The target is a Peptidase C51 domain-containing protein from Psychrobacter, possibly a single domain of a longer protein. Enzymes of this family typically cut the peptide part of bacterial cell walls. The binder is a nanobody, a single antibody domain that meets its target mainly through three loops: CDR1, CDR2 and CDR3. Both chains are numbered straight through from their first residue, so the nanobody numbers follow no antibody scheme.

Target sequence: MSYEQHQQQASRVPDRNSAPAIAAANASRVALSRSSGYCARYVRKALQSAGYKFTPNPSAYQYASRGTLAQAGFTKISNDMEPQVGDVVVYNRTSSRPHGHIQIFDGNDWVSDFRQNSISPYSGTYSYTTWRDSQYVDDASDRGIYLAMADK

Starting nanobody sequence: EVQLQASGGGLVQAGGSLRLSCAASGSVTRIWETAWYRQSPGKERELVAKSYFRRTTYADSVKGRFTISNDAAKNTVDLQMNSLKPEDTAVYYCNAIVVIKLGDTSILSEVWGQGTQVTVSS

Predicted structure:
Amino acid sequence: MSYEQHQQQASRVPDRNSAPAIAAANASRVALSRSSGYCARYVRKALQSAGYKFTPNPSAYQYASRGTLAQAGFTKISNDMEPQVGDVVVYNRTSSRPHGHIQIFDGNDWVSDFRQNSISPYSGTYSYTTWRDSQYVDDASDRGIYLAMADK
Amino acid sequence: EVQLQASGGGLVQAGGSLRLSCAASGSVTRIWETAWYRQSPGKERELVAKSYFRRTTYADSVKGRFTISNDAAKNTVDLQMNSLKPEDTAVYYCNAIVVIKLGDTSILSEVWGQGTQVTVSS
């Protein structure tokens, strides 16, 4: 099996020294065993420690609704995409969870203020968005949902 | 509206096998996680098996005897139960975390199936 065959299958995957990998590793290192209610603070610190620049929000859902992740250099991608290290998911608010939720993928788990045993941090139904560092959006297919919808 | 339909329960002698199946219907575009739970009379519902990304997790009492598997093409999750014991008698429920497309938006939803009775006679 040649080195070149592996490159074709793994193009644009973040390496260990990339910002998304550093953010994910930092989040994973400090994650608690159970929720503290401070998911936005934990993910913010992880992103900032990896060099992402943005105006912080007090509530998790605002990282999507106020364009904060876009400001930081993330692109919204399809919610159906296979998770990649450094991907960020933002859950919209609900009546019972007025701040929403935010989490980052470390390659194995979704991590917020705690290591989650599920993509969903709590029971129920939530609208959500998935975000990837724009430098690691593979090709038009990752962005194609937005570009196609925008062009139409 | 998404529904999970569990099937495959029944009466079986100790040492026997059963295969439970759980099918998702509705506007499901992706299944992120699947699980089987069970509840015996007088006890709390307990996790039996869970599939989460590339990992599976089993309750200690069923390890080596039960296997969870998925068929993404059919949107089903199965639980193969071998070497059944009377203490496996319970109502079994499937559970999934799914993506539902609602017009231009996608939502994440936890969905439960109806229970299916498994009875293991000694």

The site on the target is a mix of loops and strands. It offers acidic residues (D80, E82, D109), an apolar and aromatic surface (P83, Y91, F105, I119, Y126, Y128), and polar stretches around N117, S118, S120 and T125. In the starting model, the nanobody's CDR1 lies near D80, E82 and I119, its CDR2 reaches P83, D109 and N117, and its CDR3 runs along the strand holding Y126 and Y128.

Nothing here is measured in a lab: the structures are predicted, and each effect is called from how well the model rates the interface. Each trial changes the parent sequence, meaning the best design so far.

Q: If we introduce F53V+E110D into the nanobody, should we expect the binder to improve?

A: No, no meaningful change is predicted, so the parent sequence stays as it is. In CDR2, the parent's F53 packs against P83, F105 and W110 of the target, while V53 keeps only F105. In CDR3, E110 sits at the margin near S123 and G124, and D110 remains marginal near G124. The nanobody's R54 gains an H-bond to the backbone of target G107, which may offset the packing lost with the smaller V53.

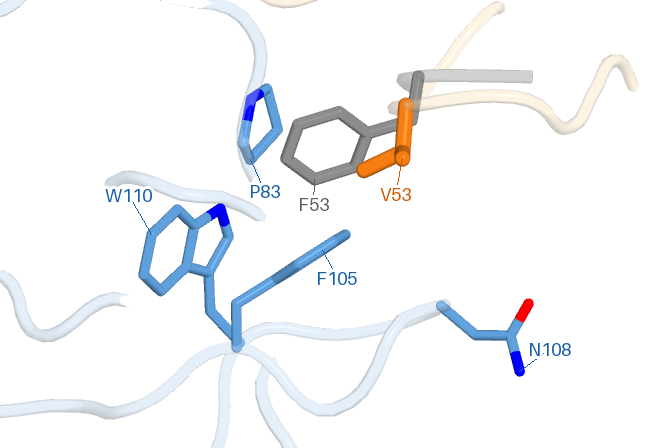
Close-up of F53V, with the old side chain gray, the new one orange, and target residues P83, F105, N108 and W110 blue. Here and below, any dashes link polar atoms that lie close in one sampled model; the text goes by what most predictions agree on, which may be fewer bonds.

Q: We need a binder at least as good as the parent sequence. Does the E33T+L108F variant clear that bar?

A: No, it is predicted to fall far short, and neither mutation is kept. In the parent, E33 of CDR1 H-bonds to target S118 and to the backbone of I119. L108 of CDR3 nestles among target Y91, I119, S120 and Y128, and its backbone pairs with that of Y126. With both mutations in place, the model cannot settle either residue against the target. T33 is shorter and has no charge, and F108 is bulkier, so either could be at fault; the pair does not say which.

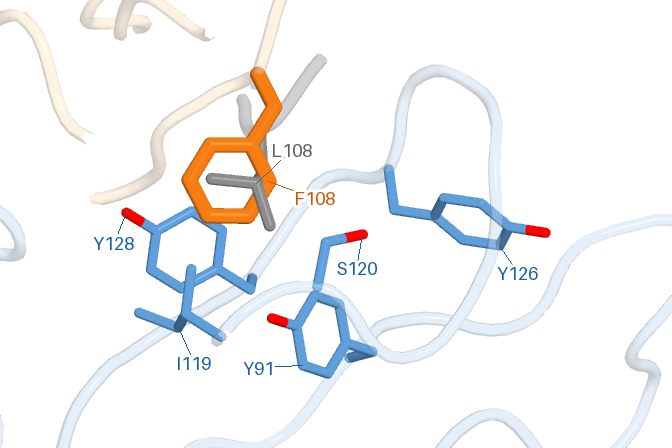
Close-up of L108F, with target residues Y91, I119, S120, Y126 and Y128.

Q: For the R30N+L108D variant, what is the direction of any change in binding to the target?

A: Sharply downward: predicted binding deteriorates, and the parent sequence is unchanged. R30 in CDR1 forms a salt bridge with target E82 and an H-bond to the backbone of D80. L108 fills the same largely apolar spot as before. Neither N30 nor D108 gets a reliable placement in the model. A likely reason is charge: N30 cannot form the salt bridge, and D108 brings a negative charge to a surface that suits an apolar side chain. The two effects cannot be separated here.

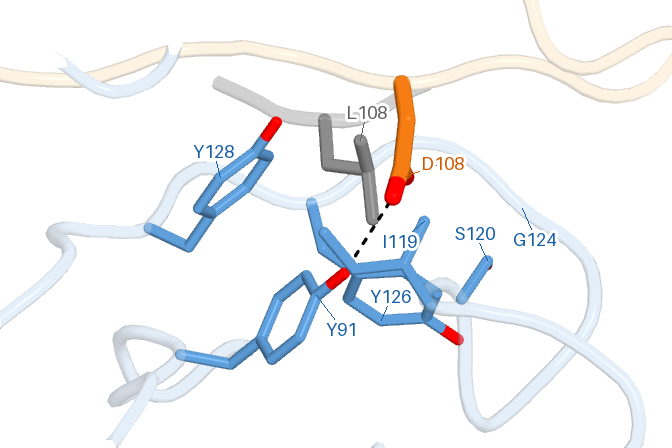
Close-up of L108D, with target residues Y91, I119, S120, G124, Y126 and Y128.

Q: Does W32F+R54D disrupt the nanobody's association with the target?

A: Yes, association is predicted to be disrupted, and the parent sequence stands. W32 in CDR1 packs against target P83 and I119 and H-bonds to Y128; F32 keeps only I119. In CDR2, R54 has a salt bridge with target E82, whereas D54 sets a negative charge close to that same acid. Repulsion there probably contributes. The whole pose also shifts: R30 swaps its salt bridge from E82 to D80, and the H-bonds from T29 to D80 and from E33 to S118 disappear.

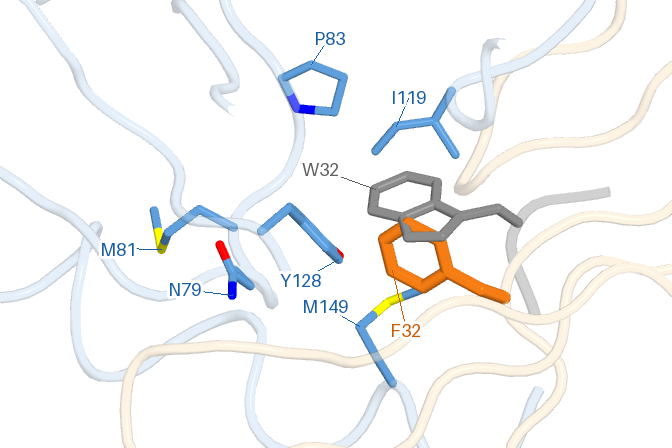
Close-up of W32F, with target residues N79, M81, P83, I119, Y128 and M149.

Q: With respect to the target, is the T29S+R30K variant predicted to be an improvement on the parent sequence?

A: Yes, an improvement, and both mutations are carried forward. These neighbors sit in CDR1. S29 keeps the H-bond to target D80 that T29 makes. K30 keeps the salt bridge with E82 and packs against D80, though it gives up the H-bond to the D80 backbone. The nanobody's K101, in CDR3, gains a salt bridge with D80. The added charge pairing may account for the gain, with positive charge preserved at position 30.

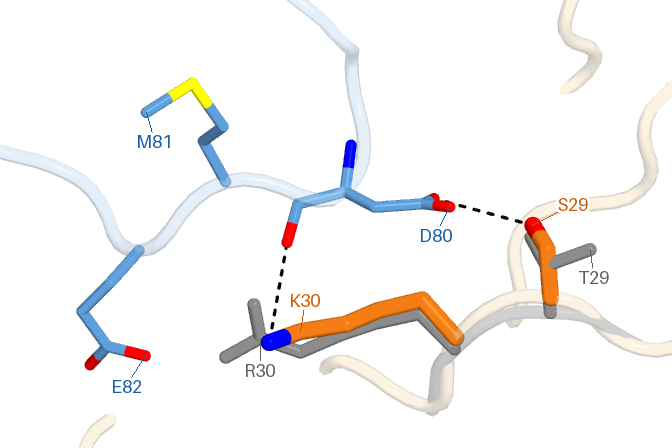
Close-up of T29S and R30K, with target residues D80, M81 and E82.

Q: Where does the F53L+L108Y variant stand relative to the parent sequence in terms of binding the target?

A: Behind it, by prediction, so S29 and K30 remain the only changes carried. L53 holds on to target F105 but loses P83, which F53 also covers. Y108 keeps every contact listed for L108: Y91, I119, S120 and Y128, plus the backbone pairing with Y126. Y52 even gains an H-bond to the backbone of target S118. The lost P83 packing may matter, but the contacts explain the decline only in part.

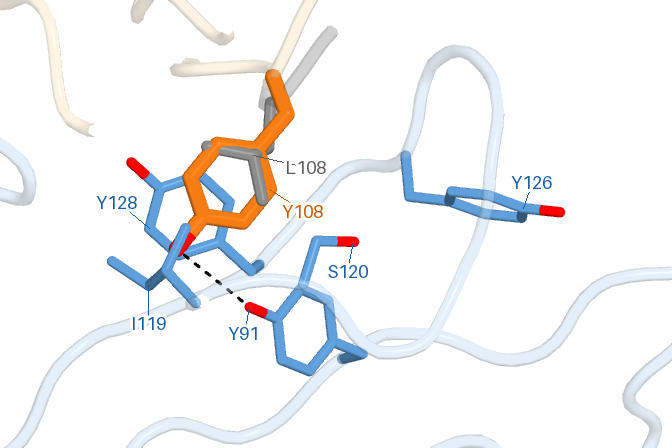
Close-up of L108Y, with target residues Y91, I119, S120, Y126 and Y128.

Q: If we introduce R55Q+I97T, should we expect the binder to improve?

A: No, a decline is predicted, and the parent sequence is kept. In CDR2, R55 has a salt bridge with target D109 and an H-bond to the backbone of N108. Q55 keeps the H-bond but, being neutral, cannot keep the salt bridge. In CDR3, I97 packs against target S120, while the smaller, more polar T97 makes only slight contact with I119. Both losses plausibly contribute, and their shares are unknown.

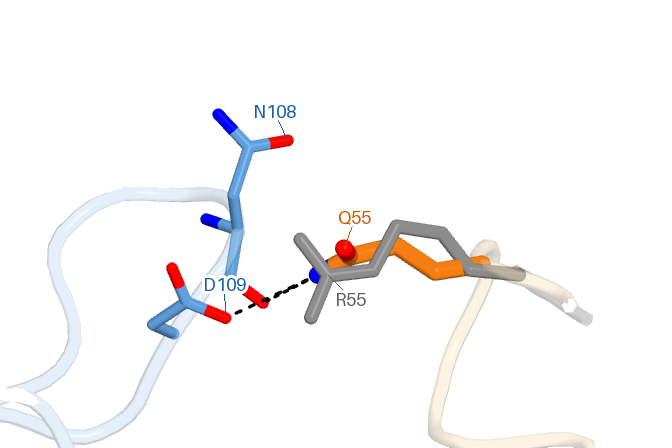
Close-up of R55Q, with target residues N108 and D109.

Q: We need a binder at least as good as the parent sequence. Does the S29F+F53W variant clear that bar?

A: Yes, it is predicted to match it, but a tie replaces nothing. F29 packs against target D80 where S29 H-bonds to it, and K101 loses its salt bridge with D80. W53 covers P83 and F105 just as F53 does, so one aromatic stands in for another. W32 gains packing on D80, and V99 gains packing on Y128. These gains and losses may roughly cancel.

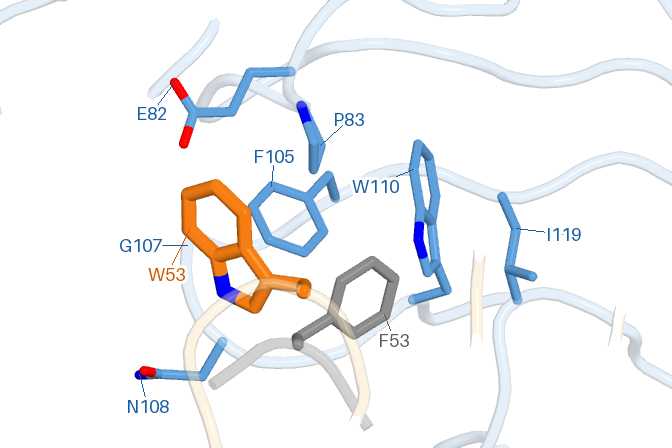
Close-up of F53W, with target residues E82, P83, F105, G107, N108, W110 and I119.

Q: For the V99S+T105E variant, what is the direction of any change in binding to the target?

A: Upward: predicted binding improves, and both CDR3 mutations join the parent sequence. V99 only skims target D80 and Y128, while S99 forms an H-bond to Y128. E105, like T105 before it, has just a marginal contact with S127. S106 gains packing on Y128, and K101 loses its salt bridge with D80. The new polar contact at S99 is a reasonable explanation, though E105 cannot be ruled in or out.

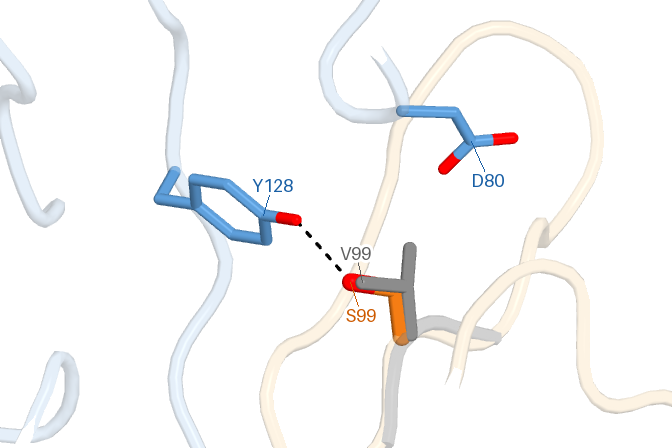
Close-up of V99S, with target residues D80 and Y128.

Q: Does E33Y+Y52V disrupt the nanobody's association with the target?

A: Yes, predicted association is disrupted, and the parent sequence is retained. E33 H-bonds to target S118 and to the backbone of I119; Y33 only packs against S118. In CDR2, Y52 packs against W110 and S118, while the smaller V52 has little more than glancing contact with N117 and S118. New polar contacts appear elsewhere, including salt bridges from K101 to D80 and from D104 to K76. They evidently do not make up for the losses, which include the H-bond from K50 to the N117 backbone.

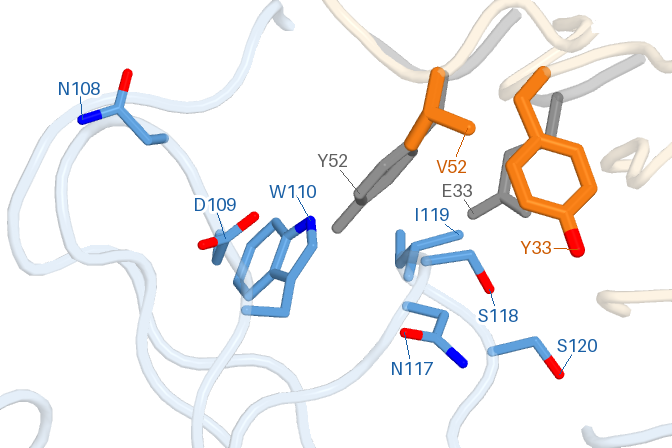
Close-up of E33Y and Y52V, with target residues N108, D109, W110, N117, S118, I119 and S120.

Q: With respect to the target, is the Y52D+I97T variant predicted to be an improvement on the parent sequence?

A: No, a step backward, so neither mutation is adopted. D52 has no lasting contact with the target, whereas Y52 packs against W110 and S118. T97 trades I97's packing on S120 for faint contact with S118, I119 and S120. R54 picks up packing on F105 and G107 and an H-bond to the G107 backbone. Weakened contact at both mutated positions probably outweighs that gain.

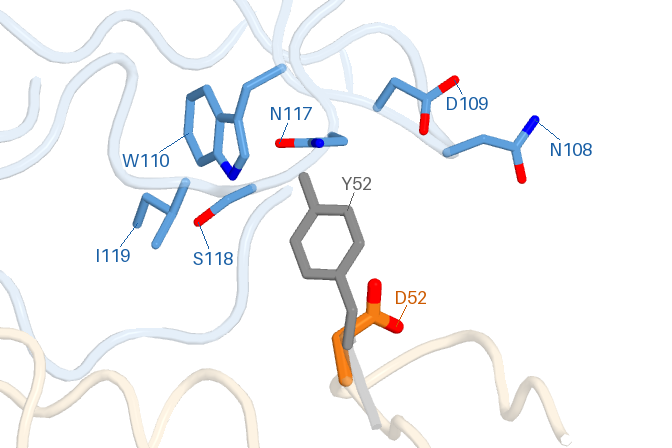
Close-up of Y52D, with target residues N108, D109, W110, N117, S118 and I119.

Q: Where does the R55L+S109D variant stand relative to the parent sequence in terms of binding the target?

A: Behind it, by prediction, and the parent sequence does not change. L55 makes no stable contact, so R55's salt bridge with target D109 and its H-bond to the N108 backbone are both gone. The nanobody's own D109 keeps the H-bond and packing that S109 has with target T125. The uncharged L55 therefore looks the likelier cause, although I97 also loses its packing on S120.

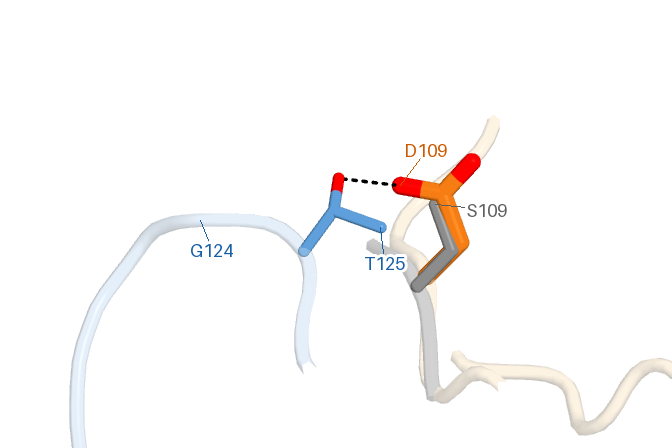
Close-up of S109D in the nanobody, with target residues G124 and T125.

Q: If we introduce I97H+L108F, should we expect the binder to improve?

A: No, a large decline is predicted, and the parent sequence stays. F108 keeps all of L108's listed contacts, including the backbone pairing with Y126. H97 packs against target I119 instead of S120. W32, Y52 and E105 each gain some packing. The contacts do not explain so large a drop, nor do they show which mutation causes it.

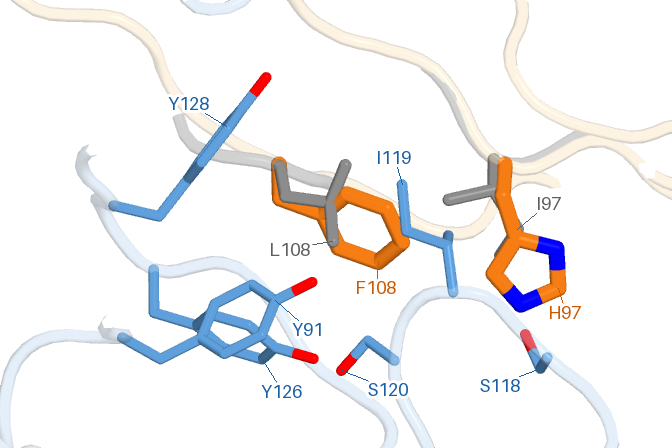
Close-up of I97H and L108F, with target residues Y91, S118, I119, S120, Y126 and Y128.

Q: We need a binder at least as good as the parent sequence. Does the R55K+S106G variant clear that bar?

A: Yes, it is predicted to match it, and with no gain the parent sequence is kept. K55 retains the salt bridge with target D109 but loses the contacts with N108. G106 gives up S106's H-bond to N79 and its packing on N79 and Y128, yet its backbone still pairs with that of Y128. Keeping the positive charge and the backbone pairing may be what holds the design level.

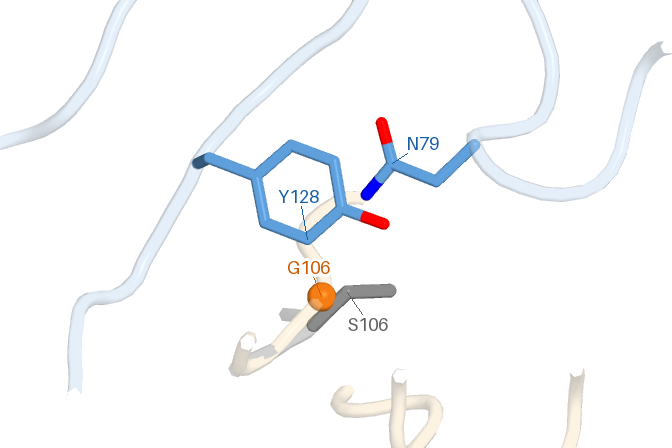
Close-up of S106G, with target residues N79 and Y128.

Q: For the Y52Q+I97L variant, what is the direction of any change in binding to the target?

A: Upward: predicted binding improves, and both mutations are carried forward. Q52 swaps Y52's packing on W110 and S118 for an H-bond to the backbone of target N117. L97 stays against S120, as one aliphatic side chain replaces another. K101 gains a salt bridge with D80, D104 one with K76, and E105 an H-bond to N92. Some H-bonds from E33, K50 and R55 are lost. The extra charge pairing may tip the balance, but the two mutations are not separated.

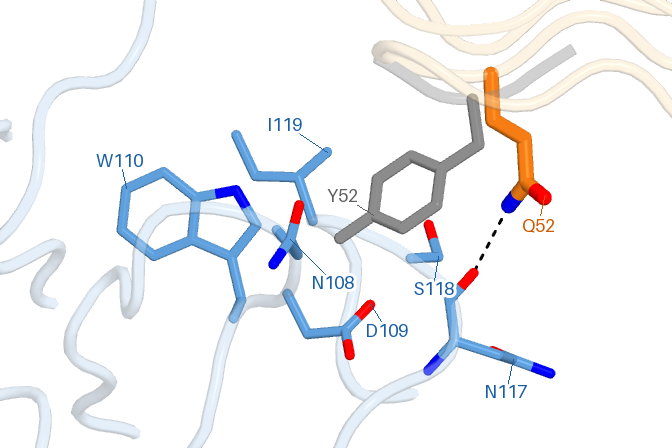
Close-up of Y52Q, with target residues N108, D109, W110, N117, S118 and I119.

Q: Does E33H+S106Y disrupt the nanobody's association with the target?

A: Yes, severely, according to the prediction, and the parent sequence is untouched. E33 H-bonds to and packs against target S118, while S106 H-bonds to N79, packs against N79 and Y128, and pairs its backbone with that of Y128. The model finds no dependable position for H33 or Y106. The much larger Y106 may not fit where a small residue sits, but H33 changes at the same time, so the blame stays shared.

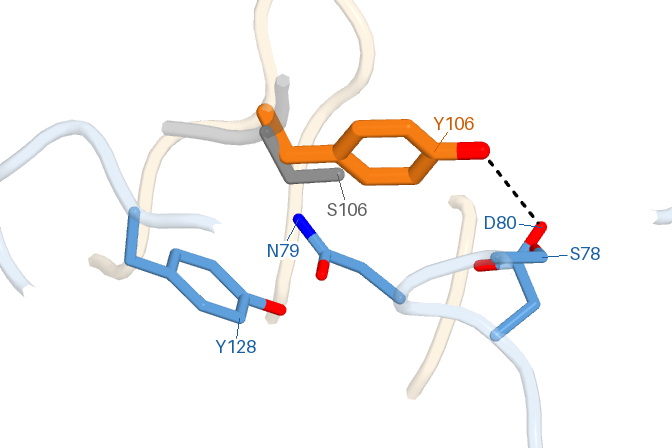
Close-up of S106Y, with target residues S78, N79, D80 and Y128.

The best design overall is therefore the one carrying T29S+R30K+Y52Q+I97L+V99S+T105E, predicted to be far better than the starting nanobody.

Final nanobody sequence: EVQLQASGGGLVQAGGSLRLSCAASGSVSKIWETAWYRQSPGKERELVAKSQFRRTTYADSVKGRFTISNDAAKNTVDLQMNSLKPEDTAVYYCNALVSIKLGDESILSEVWGQGTQVTVSS

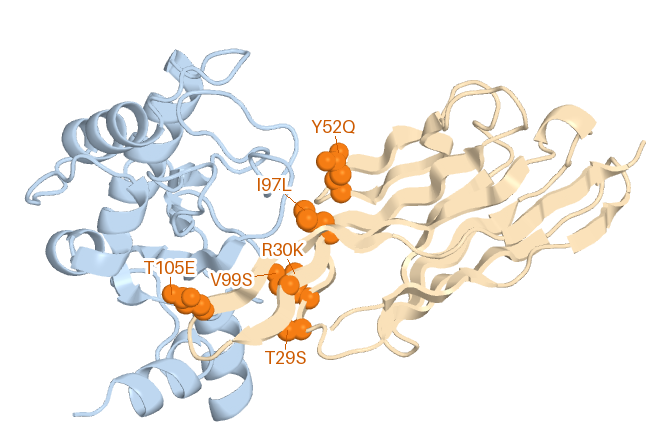
The whole final complex, with the target pale blue, the nanobody pale orange, and the side chains that differ from the start shown as orange spheres.

What does this target want from a binder? The predictions favor charge matched to charge around the rim. Position 30 should be positive, facing D80 and E82, and position 55 should be positive, facing D109: K55 holds level, while the variants with Q55 or L55 decline. K101 and D104 add salt bridges with D80 and K76 in the final model. A negative residue at position 54, near E82, is best avoided.

At the center, L108 is the side chain to keep against Y91, S120 and Y128. Every variant with F, Y or D there declines, though always with a second mutation present. Position 97 favors an aliphatic residue, I or L, over T or H, with the same caution. E33 is worth keeping for its H-bond to S118, since T, Y and H all appear in declining pairs. W32 also looks worth keeping, on the evidence of one paired trial.

Position 53 is more forgiving: W and V hold level, and the decline with L comes alongside L108Y. Position 52 appears to suit Q, which reaches the N117 backbone, better than V or D. S99 and S106 provide small polar contacts with Y128 and N79; G106 is tolerated, while bulky Y106 appears in a failing pair. Most mutations were tested two at a time, so these are predicted preferences, and single changes would be needed to confirm them.